# An antibody Fv against a bacterial monooxygenase-family protein

The starting design is an antibody Fv modelled against an antibiotic biosynthesis monooxygenase family protein from Gammaproteobacteria. Every structure and binding outcome here is a prediction, with no experimental measurement behind it.

Target: MSNVIEIVQFQTKKGVQSTDFIRAAEPIGSWVMAQPGFLYRSLSQDEQGVWRDVVYWNSMDDAKKASEAFMREHGQSDFMTMIETSSVEMNHSCVVQSQMAECN

Starting design: VH: QVQLQQSGAELVRPGTSVKMSCKAAGYSFTNYQMGWIKQRPGHGLEWIGDIYPSFGSTNYNEKFKVKATLTADTSSVTAYMQLSSLTSEDSAIYYCTRYYQLRILYWGQGTLVTVSA VL: DIVMTQSPSSLAMSVGQKVTLSCKSSQSLYFYMFGDDFLAWYQQKPGQSPKMLVYFADKRASGVPDRFIGSGSGTDFTLTISSVQAEDLADYFCQQYYKSPETFGAGTKLELK

Numbering runs sequentially along each chain, without an antibody scheme. In CDR-H2, heavy-chain Y52 hydrogen-bonds to target T81 and rests against target M82, while heavy-chain F55 lies across neighbouring helices. CDR-H3 reaches target Q76 and T81. CDR-L1 covers a largely nonpolar patch including target M71, V88 and M90, and CDR-L3 follows target E84 to S86.

Each round alters the parent sequence, meaning the best design so far.

## CDR-H2 and CDR-L3

Round 1 makes the heavy-chain change S57N, replacing a serine that hydrogen-bonds to target D20. Computed binding goes down, and the change is dropped. The variant has no reliable modelled pose, but the longer amide may fit poorly where a short hydroxyl reaches the carboxylate.

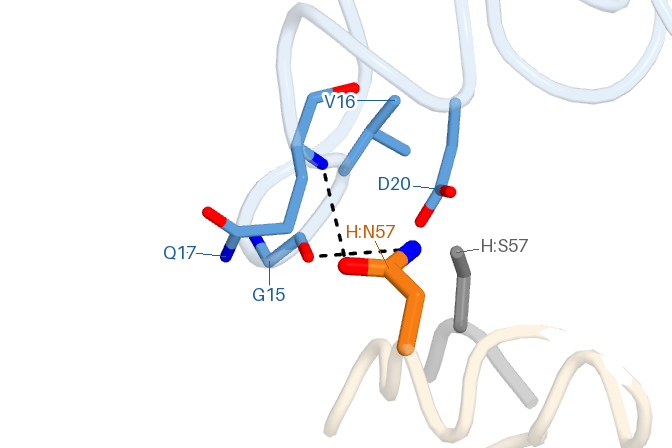
Heavy-chain S57N near target G15, V16, Q17 and D20, with the old side chain gray, the new one orange and target residues blue. The close-ups each come from a single predicted structure, whose polar contacts are dashed; the text goes by what most predictions agree on, which may be fewer bonds.

Round 2 tries light-chain Y98I/S100L. The tyrosine lies against target T85 and S86, and the serine hydrogen-bonds to target E84 through both backbone and side chain. The pair comes out behind in the prediction, and its placement is uncertain. Losing either the ring's broad surface or the serine's hydroxyl could be responsible.

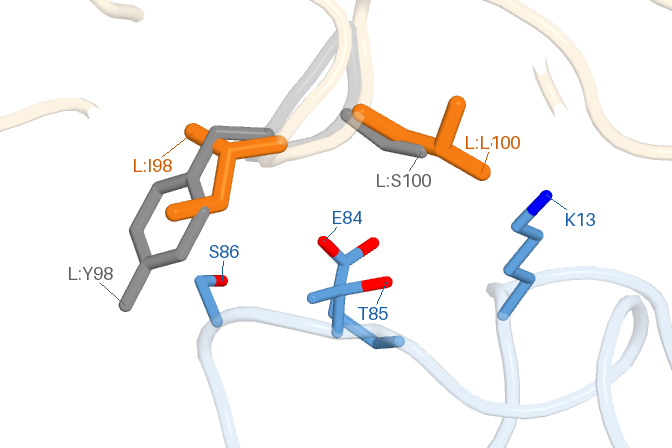
Light-chain Y98I/S100L laid onto the parent's pose, beside target K13, E84, T85 and S86.

In round 3, heavy-chain F55D/S57K replaces the ring touching target D20, R23, A24, D78 and M82, along with the serine bonded to target D20. This is a poorer predicted binder, with no dependable pose. An aspartate near the acidic target D20 and D78 is a plausible cost, though the long lysine may also contribute.

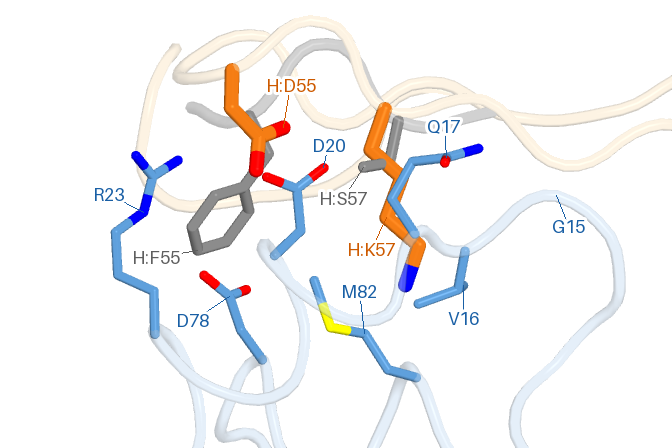
Heavy-chain F55D/S57K overlaid on the parent's pose, near target D20, R23, D78 and M82.

Round 4 tests heavy-chain Y32I/F55A, removing that same phenylalanine and a tyrosine that only grazes target Q76. The pair is predicted to diminish binding, so the starting design remains the parent sequence. The new contacts are unresolved, but a methyl group probably cannot cover the surface the phenyl ring does.

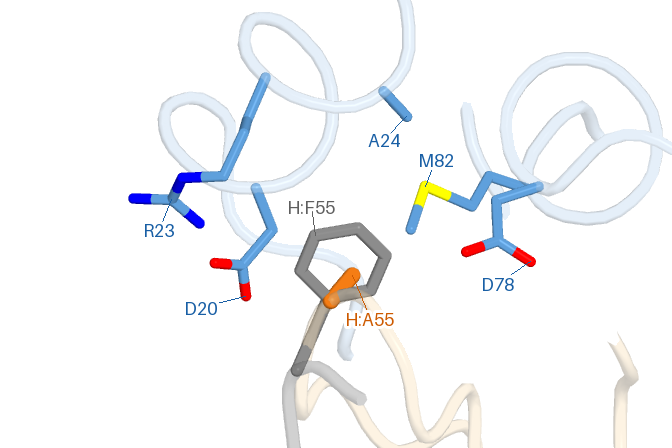
Heavy-chain F55A with target D20, R23, A24, D78 and M82.

Round 5 combines heavy-chain N31S, at a position without steady target contact, with light-chain S100T, at the serine bonded to target E84. Computed binding goes up, and both changes enter the parent sequence. The threonine keeps the bonds to target E84, and the new serine brushes target D78. Threonine's branching may steady the hydroxyl, although either change could supply the gain.

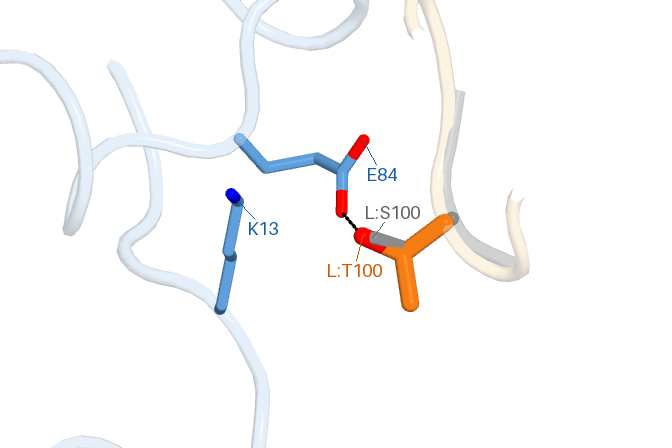
Light-chain S100T beside target K13 and E84.

Round 6 pairs heavy-chain N59L with light-chain T100R. The asparagine touches target K13 and hydrogen-bonds to the backbone of target G15, while the threonine holds target E84. Computed binding goes down sharply, and no trustworthy pose emerges. Leucine's side chain cannot hydrogen-bond, and arginine, despite a charge that complements glutamate, may be too long for this site.

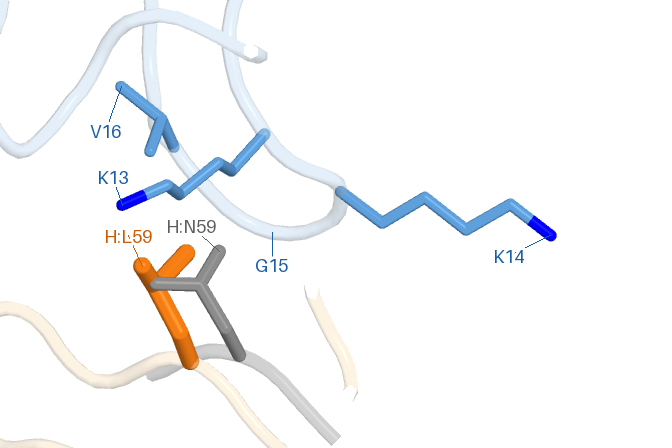
Heavy-chain N59L alongside target K13, K14, G15 and V16.

Round 7 brings light-chain F31Y/Y98N. The phenylalanine contacts target T85 and V88, and the tyrosine contacts target T85 and S86. The variant comes out far behind in the prediction and is set aside. Its geometry is uncertain, but adding a hydroxyl to one ring and removing the other may disrupt the packing around target T85.

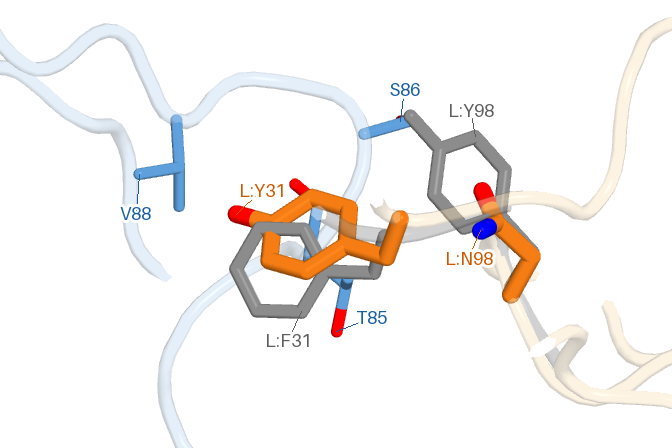
Light-chain F31Y/Y98N placed on the parent's pose, with target T85, S86 and V88.

## The heavy-chain loops around target Q76 and D78

Round 8 makes heavy-chain S54R, where the serine lightly touches target R23 and D78. Predicted binding is about the same, so the serine stays. The arginine only skims target D78, suggesting that a nearby opposite charge is not enough to help.

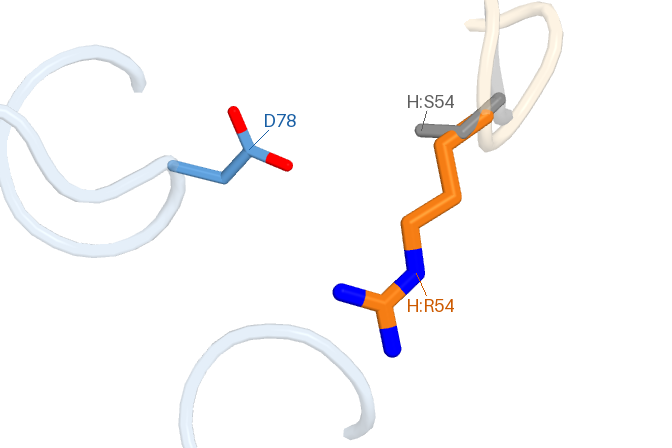
Heavy-chain S54R near target D78.

Round 9 tries heavy-chain Y32S/F55Y. The old tyrosine has no steady contact in this parent sequence, whereas the phenylalanine still spans target D20, R23, A24, D78 and M82. The pair is predicted to boost binding and is carried forward. Heavy-chain Y55 covers the same residues, and the new serine makes no lasting contact, so the contacts leave the gain unexplained. Tyrosine may suit this partly charged surface while preserving the ring that aspartate and alanine lack.

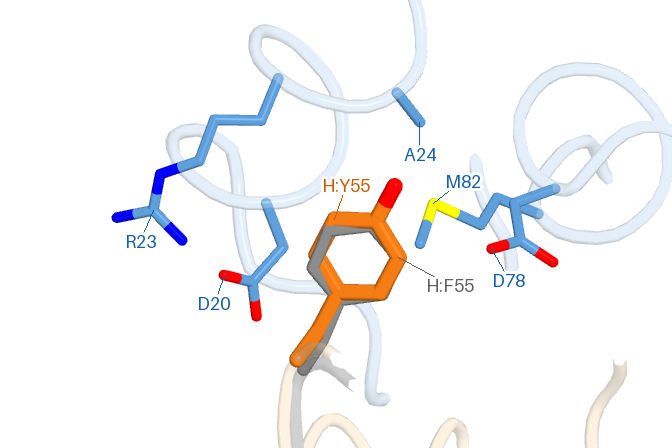
Heavy-chain F55Y among target D20, R23, A24, D78 and M82.

In round 10, heavy-chain T58A/R103F replaces a threonine that grazes target G15 and V16 and an arginine with no consistent contact. The result is a better predicted binder and becomes the parent sequence. The alanine just reaches target G15, and the phenylalanine finds no steady partner. However, heavy-chain Y100 now packs against and hydrogen-bonds to target Q76, and heavy-chain Q101 meets target G75. The benefit may come indirectly, from a shift in CDR-H3.

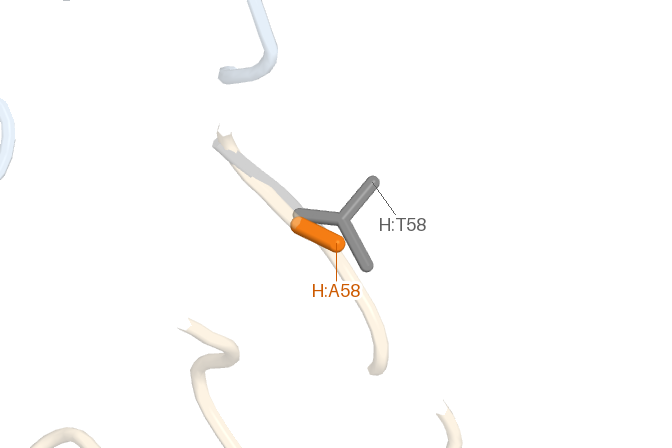
Heavy-chain T58A, with no target residue close enough to draw.

Round 11 joins heavy-chain P53L/Y99P to light-chain Y32S. Neither heavy-chain residue has a steady contact beforehand, but the light-chain tyrosine lies against target M90 and hydrogen-bonds to its backbone. The combination comes out ahead in the prediction, and all three changes are kept.

Light-chain S32 gives up the hold on target M90, and the CDR-H3 contacts gained in round 10 disappear. Heavy-chain L53 has no regular partner, and heavy-chain P99 brushes target Q76. Meanwhile, heavy-chain S31 and S32, both introduced earlier, now hydrogen-bond to target D78. Removing one proline and adding another may reshape the loops enough to bring those serines into play.

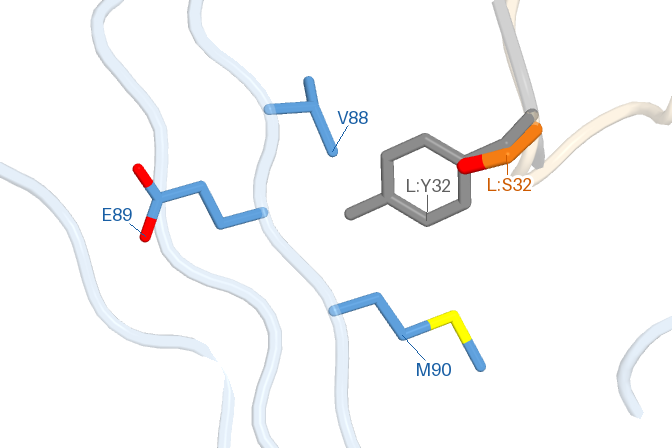
Light-chain Y32S beside target V88, E89 and M90.

## CDR-L1 and the methionine-rich patch

Round 12 tests light-chain F34T/F38N. The first ring rests on target M71 and M80, the second on target T85. Computed binding hardly moves, and the parent sequence keeps both rings. The threonine still contacts target M71, while the asparagine has only a glancing contact with target T85. These positions appear to tolerate smaller, more polar side chains.

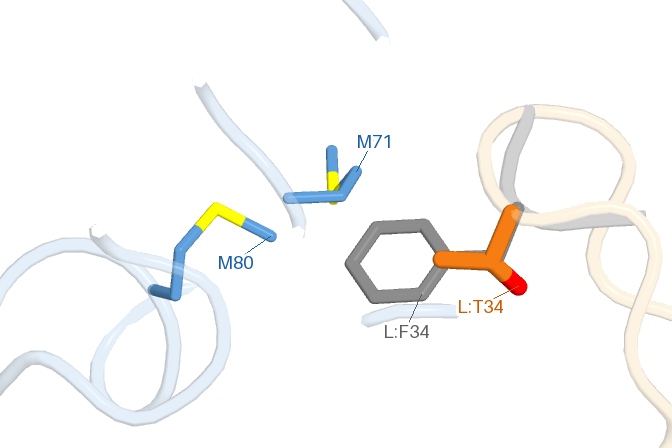
Light-chain F34T with target M71 and M80.

Round 13 makes light-chain D36K, replacing an aspartate with no stable target contact. Computed binding goes up, and the lysine is retained. It lies against target M71, while light-chain F34 gains target F70 and light-chain M33 loses target V8. No salt bridge appears, so lysine's long hydrocarbon stem may be what suits the methionine, though the charge reversal could also matter.

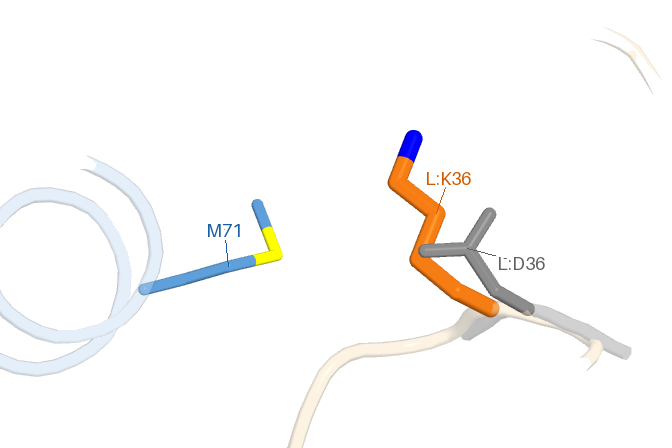
Light-chain D36K next to target M71.

Round 14 combines heavy-chain Q33L with light-chain M33Y. The glutamine skims target K13, D78 and T81, and the methionine sits against target F70 and M90. The variant comes out level in the prediction and is not adopted. The leucine packs against target T81, while the tyrosine keeps the methionine's partners and hydrogen-bonds to target E6 and S67. Those bonds may only repay the cost of stripping water from the polar groups.

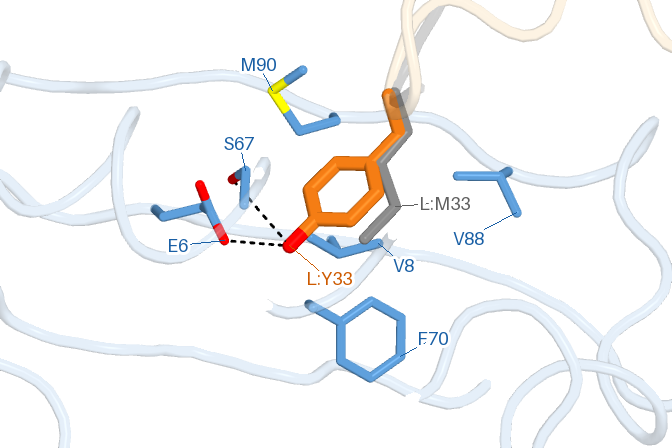
Light-chain M33Y among target E6, V8, S67, F70, V88 and M90.

Round 15 pairs light-chain M33Y, again at the contact with target F70 and M90, with heavy-chain S54R, at the serine grazing target R23 and D78. Predicted binding is essentially unchanged, and neither change is kept. The arginine now forms a salt bridge with target D78. The tyrosine bonds to target E6 and S67 and touches target M90, but loses target F70. Here too, giving up water may offset the new polar contacts.

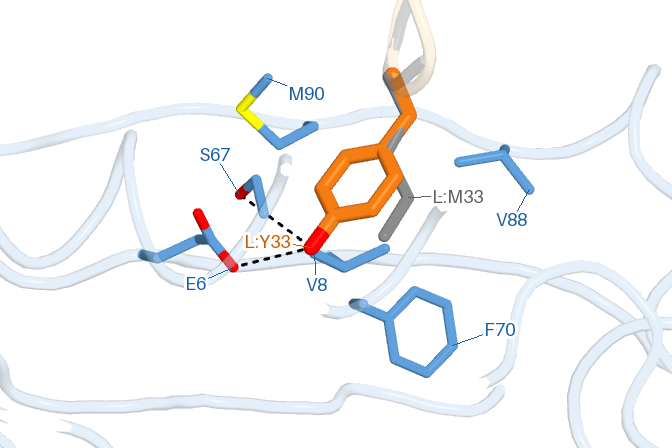
Light-chain M33Y in the round 15 variant, with target E6, V8, S67, F70, V88 and M90.

## The interface as a whole

The best design overall comes from round 13 and is a far better predicted binder than the start, with a confidently modelled interface. It carries heavy-chain N31S/Y32S/P53L/F55Y/T58A/Y99P/R103F and light-chain Y32S/D36K/S100T.

Final design: VH: QVQLQQSGAELVRPGTSVKMSCKAAGYSFTSSQMGWIKQRPGHGLEWIGDIYLSYGSANYNEKFKVKATLTADTSSVTAYMQLSSLTSEDSAIYYCTRPYQLFILYWGQGTLVTVSA VL: DIVMTQSPSSLAMSVGQKVTLSCKSSQSLYFSMFGKDFLAWYQQKPGQSPKMLVYFADKRASGVPDRFIGSGSGTDFTLTISSVQAEDLADYFCQQYYKTPETFGAGTKLELK

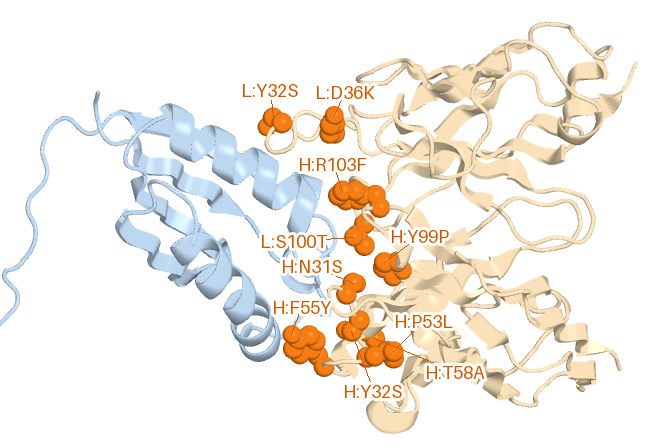
The final complex, with the target pale blue, the binder pale orange and side chains that differ from the start as orange spheres.

On the heavy-chain side, the predictions favor an aromatic ring at position 55, spanning target D20, R23, A24, D78 and M82, with small hydrogen-bonding residues nearby. Heavy-chain S57 serves target D20, heavy-chain S32 serves target D78, and heavy-chain N59 reaches the backbone of target G15. Heavy-chain P99 and F103 end up against target Q76 and G75. Heavy-chain Y52 holds target T81 and M82 in both the starting and final models, though no round tests it.

On the light-chain side, they favor a short hydroxyl side chain at position 100 for target E84, the rings of light-chain F31 and Y98 around target T85, and lysine at position 36 beside target M71. Many of these preferences rest on combined changes, so individual contributions remain uncertain.

The predictions argue against removing the ring at heavy-chain 55 or light-chain 98, and against putting longer side chains at heavy-chain 57 or light-chain 100. Extra polar contacts from heavy-chain 54 or light-chain 33 look attractive in the models but bring no clear gain in computed binding.